# Residue replacements in a nanobody designed against a DUF2200 domain-containing protein

The target is a bacterial DUF2200 domain-containing protein.

Target sequence: MDTVIYWFTGYDKEGLQAQLEKEVDIETFFAEAPQMHPNASKIKGVVCGVRVEEIADPLMQKIRWLDKLVDELAKGKAMEKVLRS

Starting nanobody, numbered sequentially rather than by an antibody scheme: QVQLVESGGGLVQPGGRLRLSCAASGFSHKYYYMQWYRQSPGTERELVAAIAMDLGNTDYGDSVKGRFTISRDNAKTTVYLEMNSLKPEDTATYYCSARLLFLSYWGRGTQVTVSS

All structures and binding effects here are model predictions, and experiments might show something different.

## Histidine 29 to tyrosine and phenylalanine 102 to isoleucine

The first candidate alters the binding loops CDR1 and CDR3 of the starting nanobody, which has no reliable placement on the target. The calculation is indifferent to the pair. Placement stays uncertain, and the parent sequence is kept.

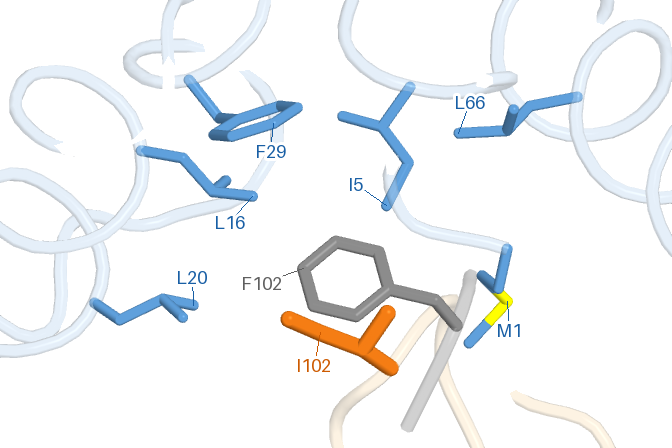
Phenylalanine 102 (gray) to isoleucine (orange), with target residues including Ile5, Leu20 and Phe29 in blue. Here and below, any dashes link polar atoms that lie close in one sampled model; the description keeps to bonds found in a majority of the models.

## Tyrosine 31 to tryptophan

This replacement enlarges a CDR1 aromatic residue that has no assignable contacts. It is neither favored nor disfavored. No dependable binding geometry emerges, so Tyr31 stays.

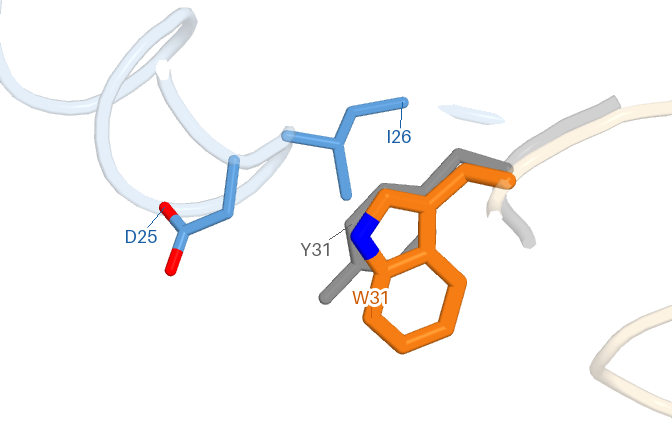
Tyrosine 31 to tryptophan near target Asp25 and Ile26, with the parent overlaid on the candidate's pose.

## Arginine 99 to tyrosine

In CDR3, a positively charged residue with no established partner becomes aromatic. The calculation shows no preference. The nanobody still lacks a settled position, and Arg99 remains.

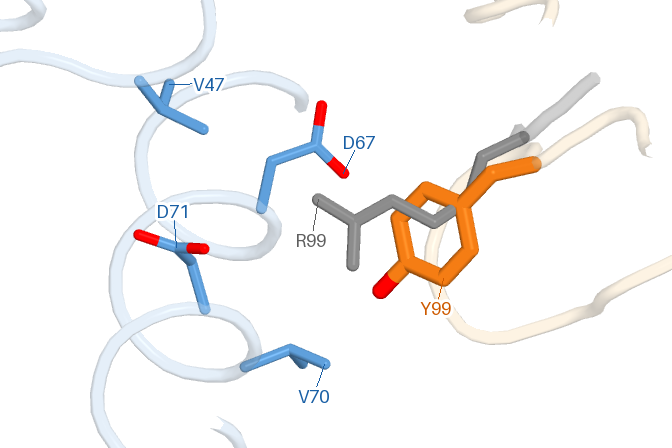
Arginine 99 to tyrosine, with target Val47, Asp67, Val70 and Asp71.

## Histidine 29 to glycine and leucine 101 to valine

A CDR1 side chain is removed and a CDR3 side chain shortened, neither having defined contacts. The candidate comes out about level with the parent sequence. Its placement is also unresolved, and neither replacement is kept.

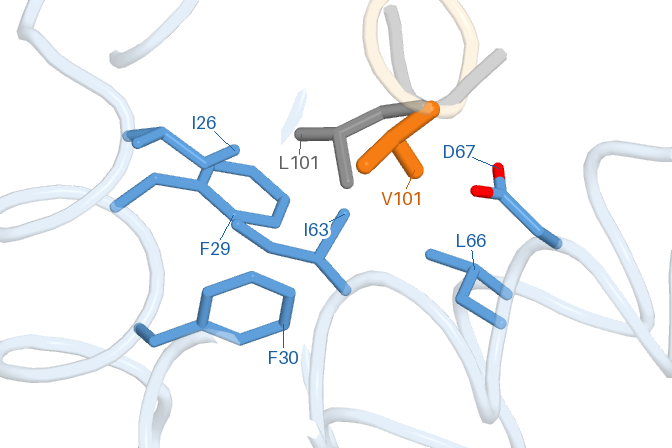
Leucine 101 to valine, with target residues including Ile26, Phe29 and Leu66.

## Asparagine 57 to tryptophan

A small polar CDR2 residue, its contacts undetermined, gives way to a large aromatic one. The calculation disfavors this, and it is dropped. Without a trustworthy complex for either sequence, no structural reason can be given.

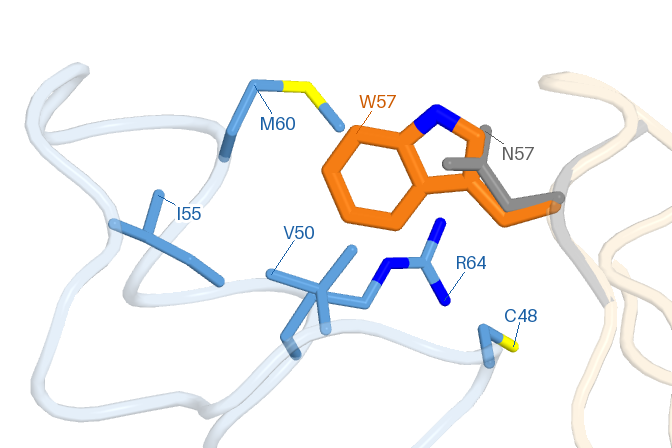
Asparagine 57 to tryptophan near target Cys48, Val50 and Met60, with the parent overlaid on the candidate's pose.

## Tyrosine 33 to isoleucine and asparagine 57 to aspartate

This candidate trades a CDR1 ring for a branched aliphatic side chain and adds a negative charge to CDR2, at positions without defined partners. It is strongly favored by the calculation and becomes the parent sequence.

The nanobody now has a well-defined placement, with Ile33 against target Cys48 and Arg64, and Asp57 against target Val50. Removing the bulky ring may let the surfaces meet, but the replacements arrive together and neither can take sole credit.

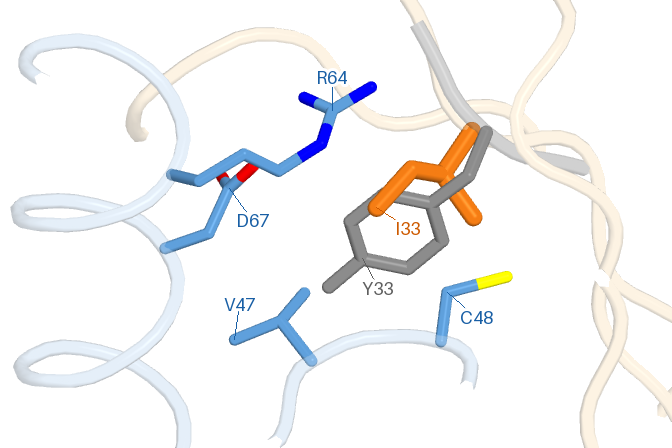
Tyrosine 33 to isoleucine, with target Val47, Cys48, Arg64 and Asp67.

## Isoleucine 33 to asparagine

Ile33, which rests on target Cys48 and Arg64, becomes a polar residue of similar size. The calculation rates the two about equally, and isoleucine stays.

Asn33 holds no consistent contact, and the nanobody shifts. Its Tyr31 leaves target Ile26 and Arg64, and its Asp54 leaves target Met60. In apparent compensation, binder Val2 meets target Asp25, while the target's Asp57 gains a salt bridge with binder Lys30 and a hydrogen bond with Tyr31.

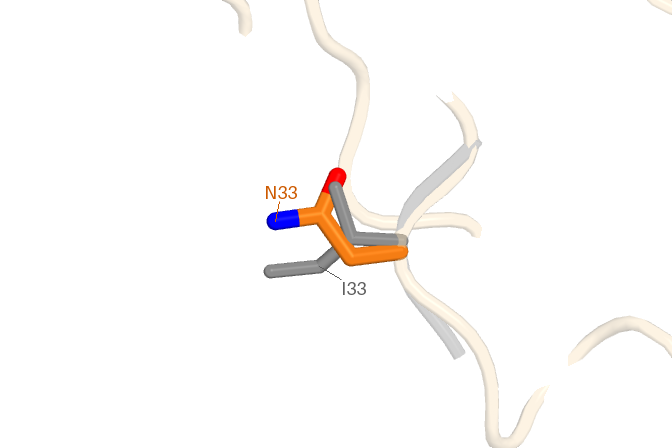
Isoleucine 33 to asparagine, with the parent overlaid on the candidate's pose and no target residue near enough to draw.

## Tyrosine 31 to threonine

Tyr31 in CDR1 lies against target Ile26, Leu59, Met60 and Ile63, and makes a backbone hydrogen bond to target Arg64. Threonine is strongly disfavored and is not adopted. The complex loses its defined arrangement, probably because so short a side chain cannot cover the hydrophobic patch that the ring spans.

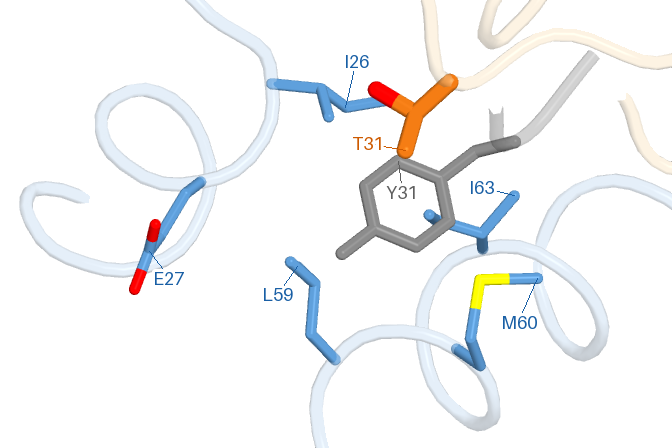
Tyrosine 31 to threonine, with target Ile26, Glu27, Leu59, Met60 and Ile63.

## Isoleucine 33 to tryptophan

The largest side chain is placed where Ile33 meets target Cys48 and Arg64. The calculation heavily disfavors it, leaving the parent sequence unchanged. No reliable placement remains. Since asparagine is tolerated and the sequences with Tyr33 also fail to settle, this position probably lacks room for an aromatic ring.

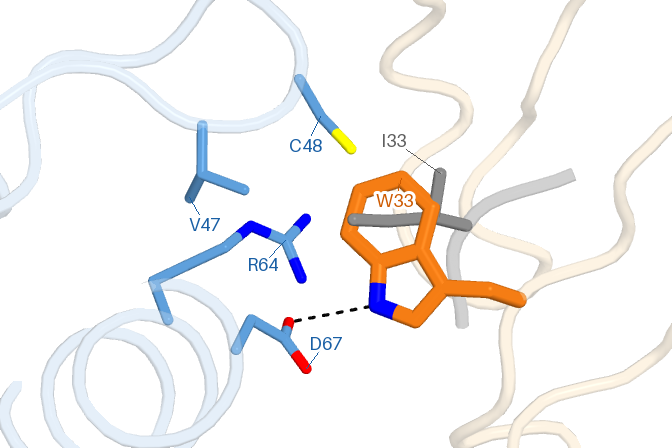
Isoleucine 33 to tryptophan, with target Val47, Cys48, Arg64 and Asp67.

## Leucine 103 to arginine

Leu103 in CDR3, which has no lasting contact with the target, becomes long and positively charged. The replacement is favored and carried forward.

Arg103 only grazes target Leu20. Elsewhere, binder Ala52 gains contact with target Cys48, and binder Leu101 loses target Ile63. A charged group may suit this apparently exposed position better than leucine, although the contacts offer no clear explanation.

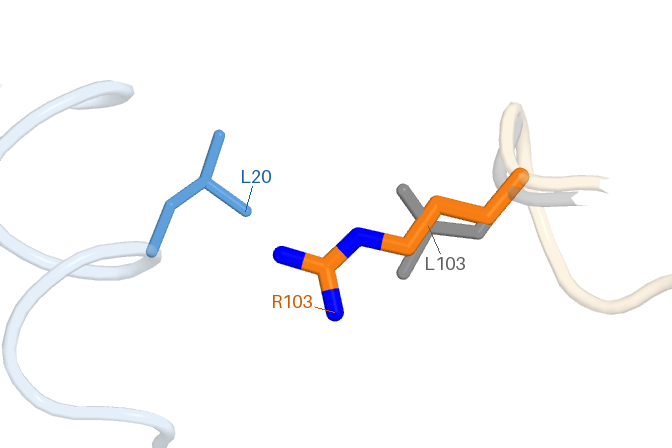
Leucine 103 to arginine, with target Leu20.

## Aspartate 54 to glutamate

Asp54 in CDR2 sits against target Met60, and glutamate lengthens it by one methylene while keeping the charge. This candidate is disfavored by the calculation and set aside. Glu54 finds no stable partner, and binder Ala52 parts from target Cys48, suggesting that the extra length disturbs the loop's fit.

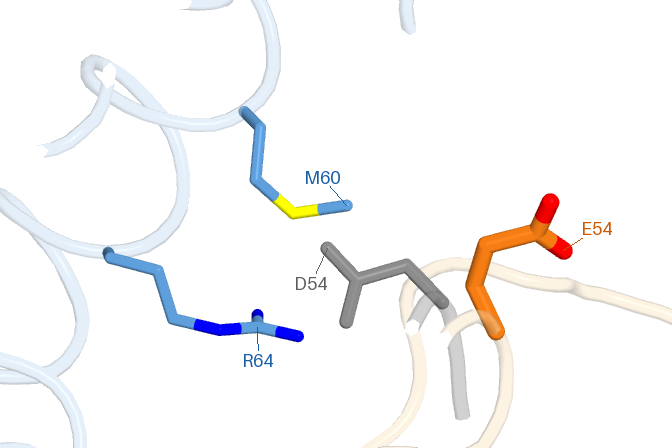
Aspartate 54 to glutamate, with target Met60 and Arg64.

## Leucine 101 to glycine

This replacement removes a CDR3 side chain that contacts target Ile26, Phe29, Phe30 and Leu66. The calculation favors it, and Gly101 enters the parent sequence.

The glycine backbone hydrogen-bonds to target Asp67. Binder Phe102 now reaches target Phe29 and Leu66, and binder Arg103 hydrogen-bonds to the backbone of target Val24, while binder Arg99 gives up its packing against Asp67. The loop seems to resettle, letting the neighboring ring take over part of the hydrophobic surface that leucine vacates.

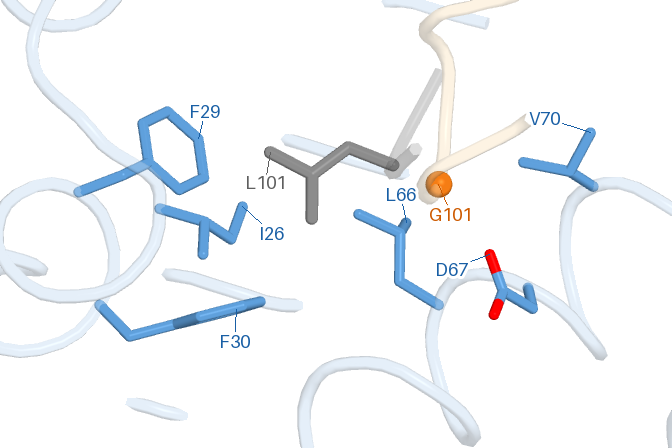
Leucine 101 to glycine, with target residues including Phe29, Leu66 and Asp67.

## Isoleucine 33 to serine and phenylalanine 102 to asparagine

Two hydrophobic binder residues become polar: Ile33, beside target Cys48 and Arg64, and Phe102, among target Met1, Ile5, Leu20, Phe29 and Leu66. The pair is disfavored by a wide margin and discarded. The nanobody can no longer be placed with confidence. Losing the ring from its nonpolar surroundings is a plausible cause, though serine may contribute.

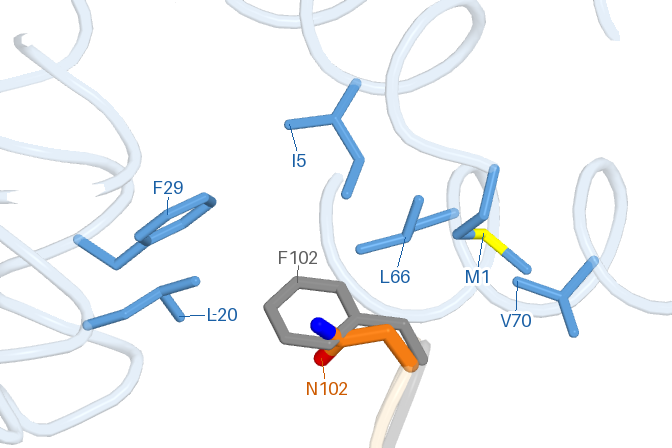
Phenylalanine 102 to asparagine, overlaid on the parent's pose, with target residues including Ile5, Leu20 and Phe29.

## Alanine 50 to isoleucine

Ala50 in CDR2 just brushes target Cys48, and isoleucine adds hydrophobic bulk there. The calculation strongly disfavors the replacement, so alanine stays. Ile50 does press against Cys48, but binder Ile33 and Asp59 both lose that contact, as though crowded out by their larger neighbor.

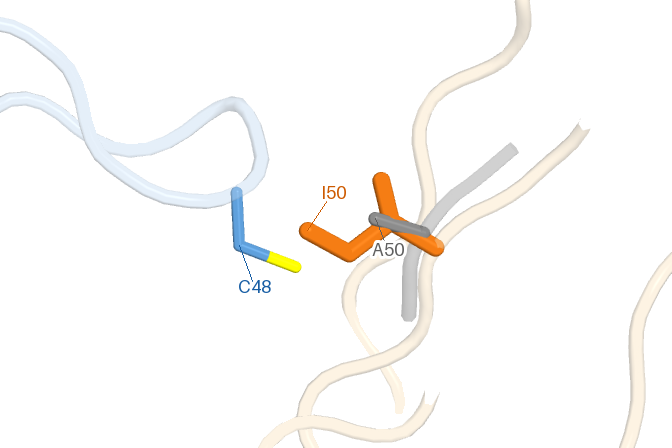
Alanine 50 to isoleucine, with target Cys48.

## Isoleucine 33 to valine and aspartate 54 to phenylalanine

Ile33, next to target Cys48 and Arg64, is shortened, and a ring replaces Asp54, which now both touches target Met60 and forms a salt bridge with Arg64. Together they are sharply disfavored, and neither is retained. The binding geometry becomes uncertain. Phenylalanine cannot preserve the salt bridge, which makes it the likelier cause, but its effect is not isolated.

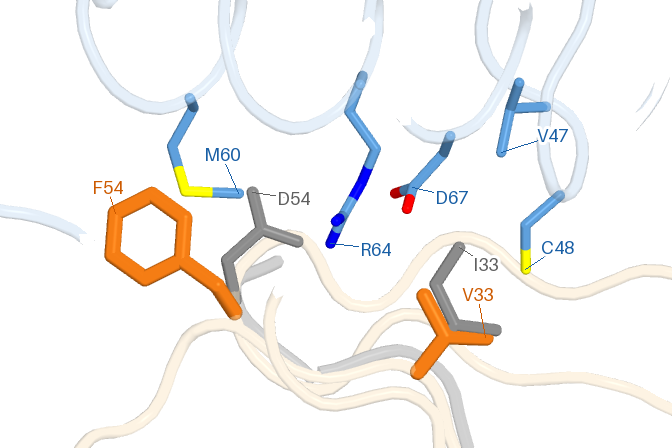
Isoleucine 33 to valine and aspartate 54 to phenylalanine, overlaid on the parent's pose near target Cys48, Met60 and Arg64.

## Aspartate 54 to glutamate in the Gly101 background

Glutamate is tried again, this time with Asp54 engaging both Met60 and Arg64 of the target. The calculation finds little difference, and aspartate is kept.

Glu54 makes only glancing contact with Met60 and lacks the salt bridge, while binder Ala52 again loses target Cys48. The contacts do not explain why this is now tolerated, but the result suggests that the salt bridge itself is dispensable.

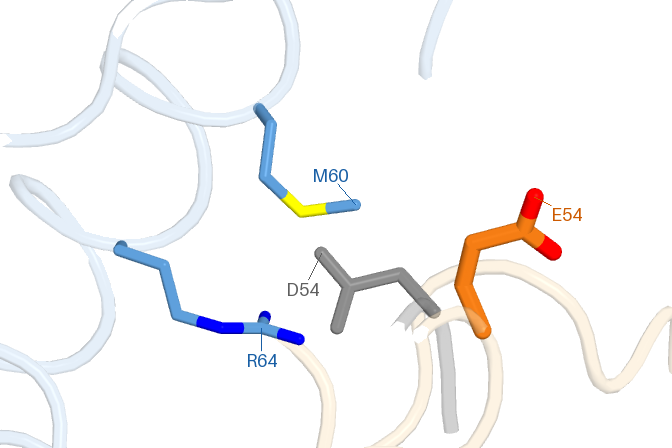
Aspartate 54 to glutamate, beside target Met60 and Arg64.

## Aspartate 59 to tyrosine

Asp59 in CDR2, another neighbor of target Cys48, becomes aromatic. The calculation disfavors this candidate, and the parent sequence stands. Tyr59 keeps the contact with Cys48 but binder Ala52 loses it, which may again reflect limited room around the cysteine.

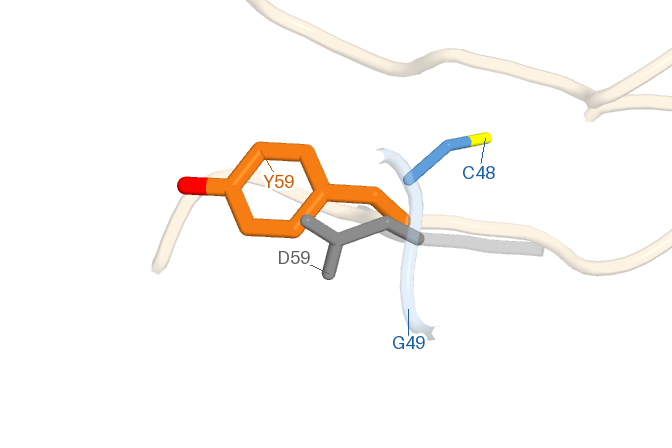
Aspartate 59 to tyrosine, with target Cys48 and Gly49.

## Glycine 101 to asparagine

A polar side chain is added at Gly101, whose backbone hydrogen-bonds to target Asp67. The result is essentially neutral, so glycine remains.

Asn101 keeps that bond, adds hydrogen bonds to Asp67 and the backbone of target Ile63, and touches target Leu66. Binder Arg103, however, loses its bond to target Val24, possibly offsetting those gains.

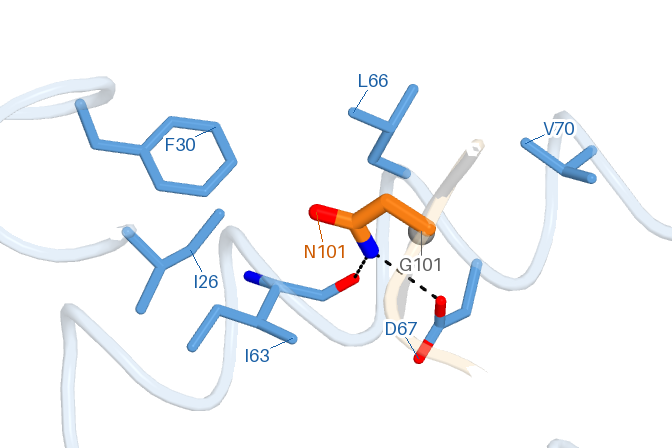
Glycine 101 to asparagine, with target residues including Ile63, Leu66 and Asp67.

## Histidine 29 to leucine

His29 in CDR1, which makes no persistent contact with the target, becomes aliphatic. Leucine is favored by the calculation and adopted. It has no regular partner either, so direct contacts do not account for the gain.

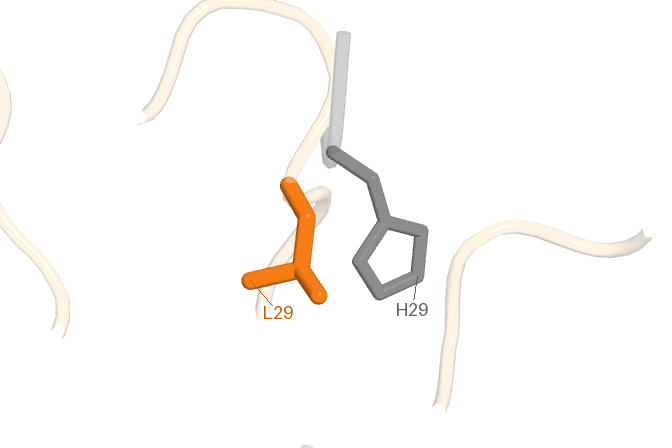
Histidine 29 to leucine, with no target residue near enough to draw.

## The resulting design and the target's preferences

The best design is: QVQLVESGGGLVQPGGRLRLSCAASGFSLKYYIMQWYRQSPGTERELVAAIAMDLGDTDYGDSVKGRFTISRDNAKTTVYLEMNSLKPEDTATYYCSARLGFRSYWGRGTQVTVSS

It carries histidine 29 to leucine, tyrosine 33 to isoleucine, asparagine 57 to aspartate, leucine 101 to glycine and leucine 103 to arginine. The calculation strongly favors it over the starting nanobody and predicts its interface with confidence.

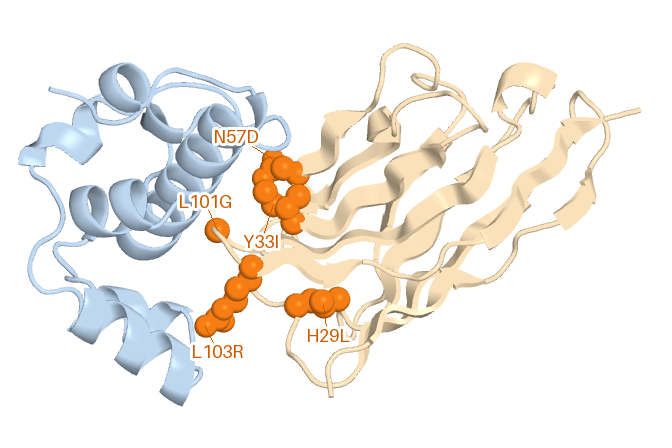
The whole final complex, with the target pale blue, the binder pale orange and the side chains that differ from the start as orange spheres.

The predictions favor a binder with two aromatic anchors on hydrophobic parts of the target. Tyr31 covers target Ile26, Leu59, Met60 and Ile63 and hydrogen-bonds to target Glu27 and Arg64. Phe102 sits among target Met1, Ile5, Leu20, Phe29 and Leu66, although it is never replaced alone.

Around Phe102, they favor glycine or asparagine at binder position 101, with a backbone hydrogen bond to target Asp67, and arginine over leucine at 103. Binder Leu100 adds contact with target Ile26, and binder Arg99 forms a salt bridge with target Asp71.

Near target Cys48, Val50, Met60 and Arg64, the predictions favor compact binder side chains: isoleucine at 33, alanine at 50, and aspartate at 54, 57 and 59. The changes they weigh against are trading the aromatic anchors for small polar residues and adding bulk around Cys48 at binder positions 33, 50 or 59.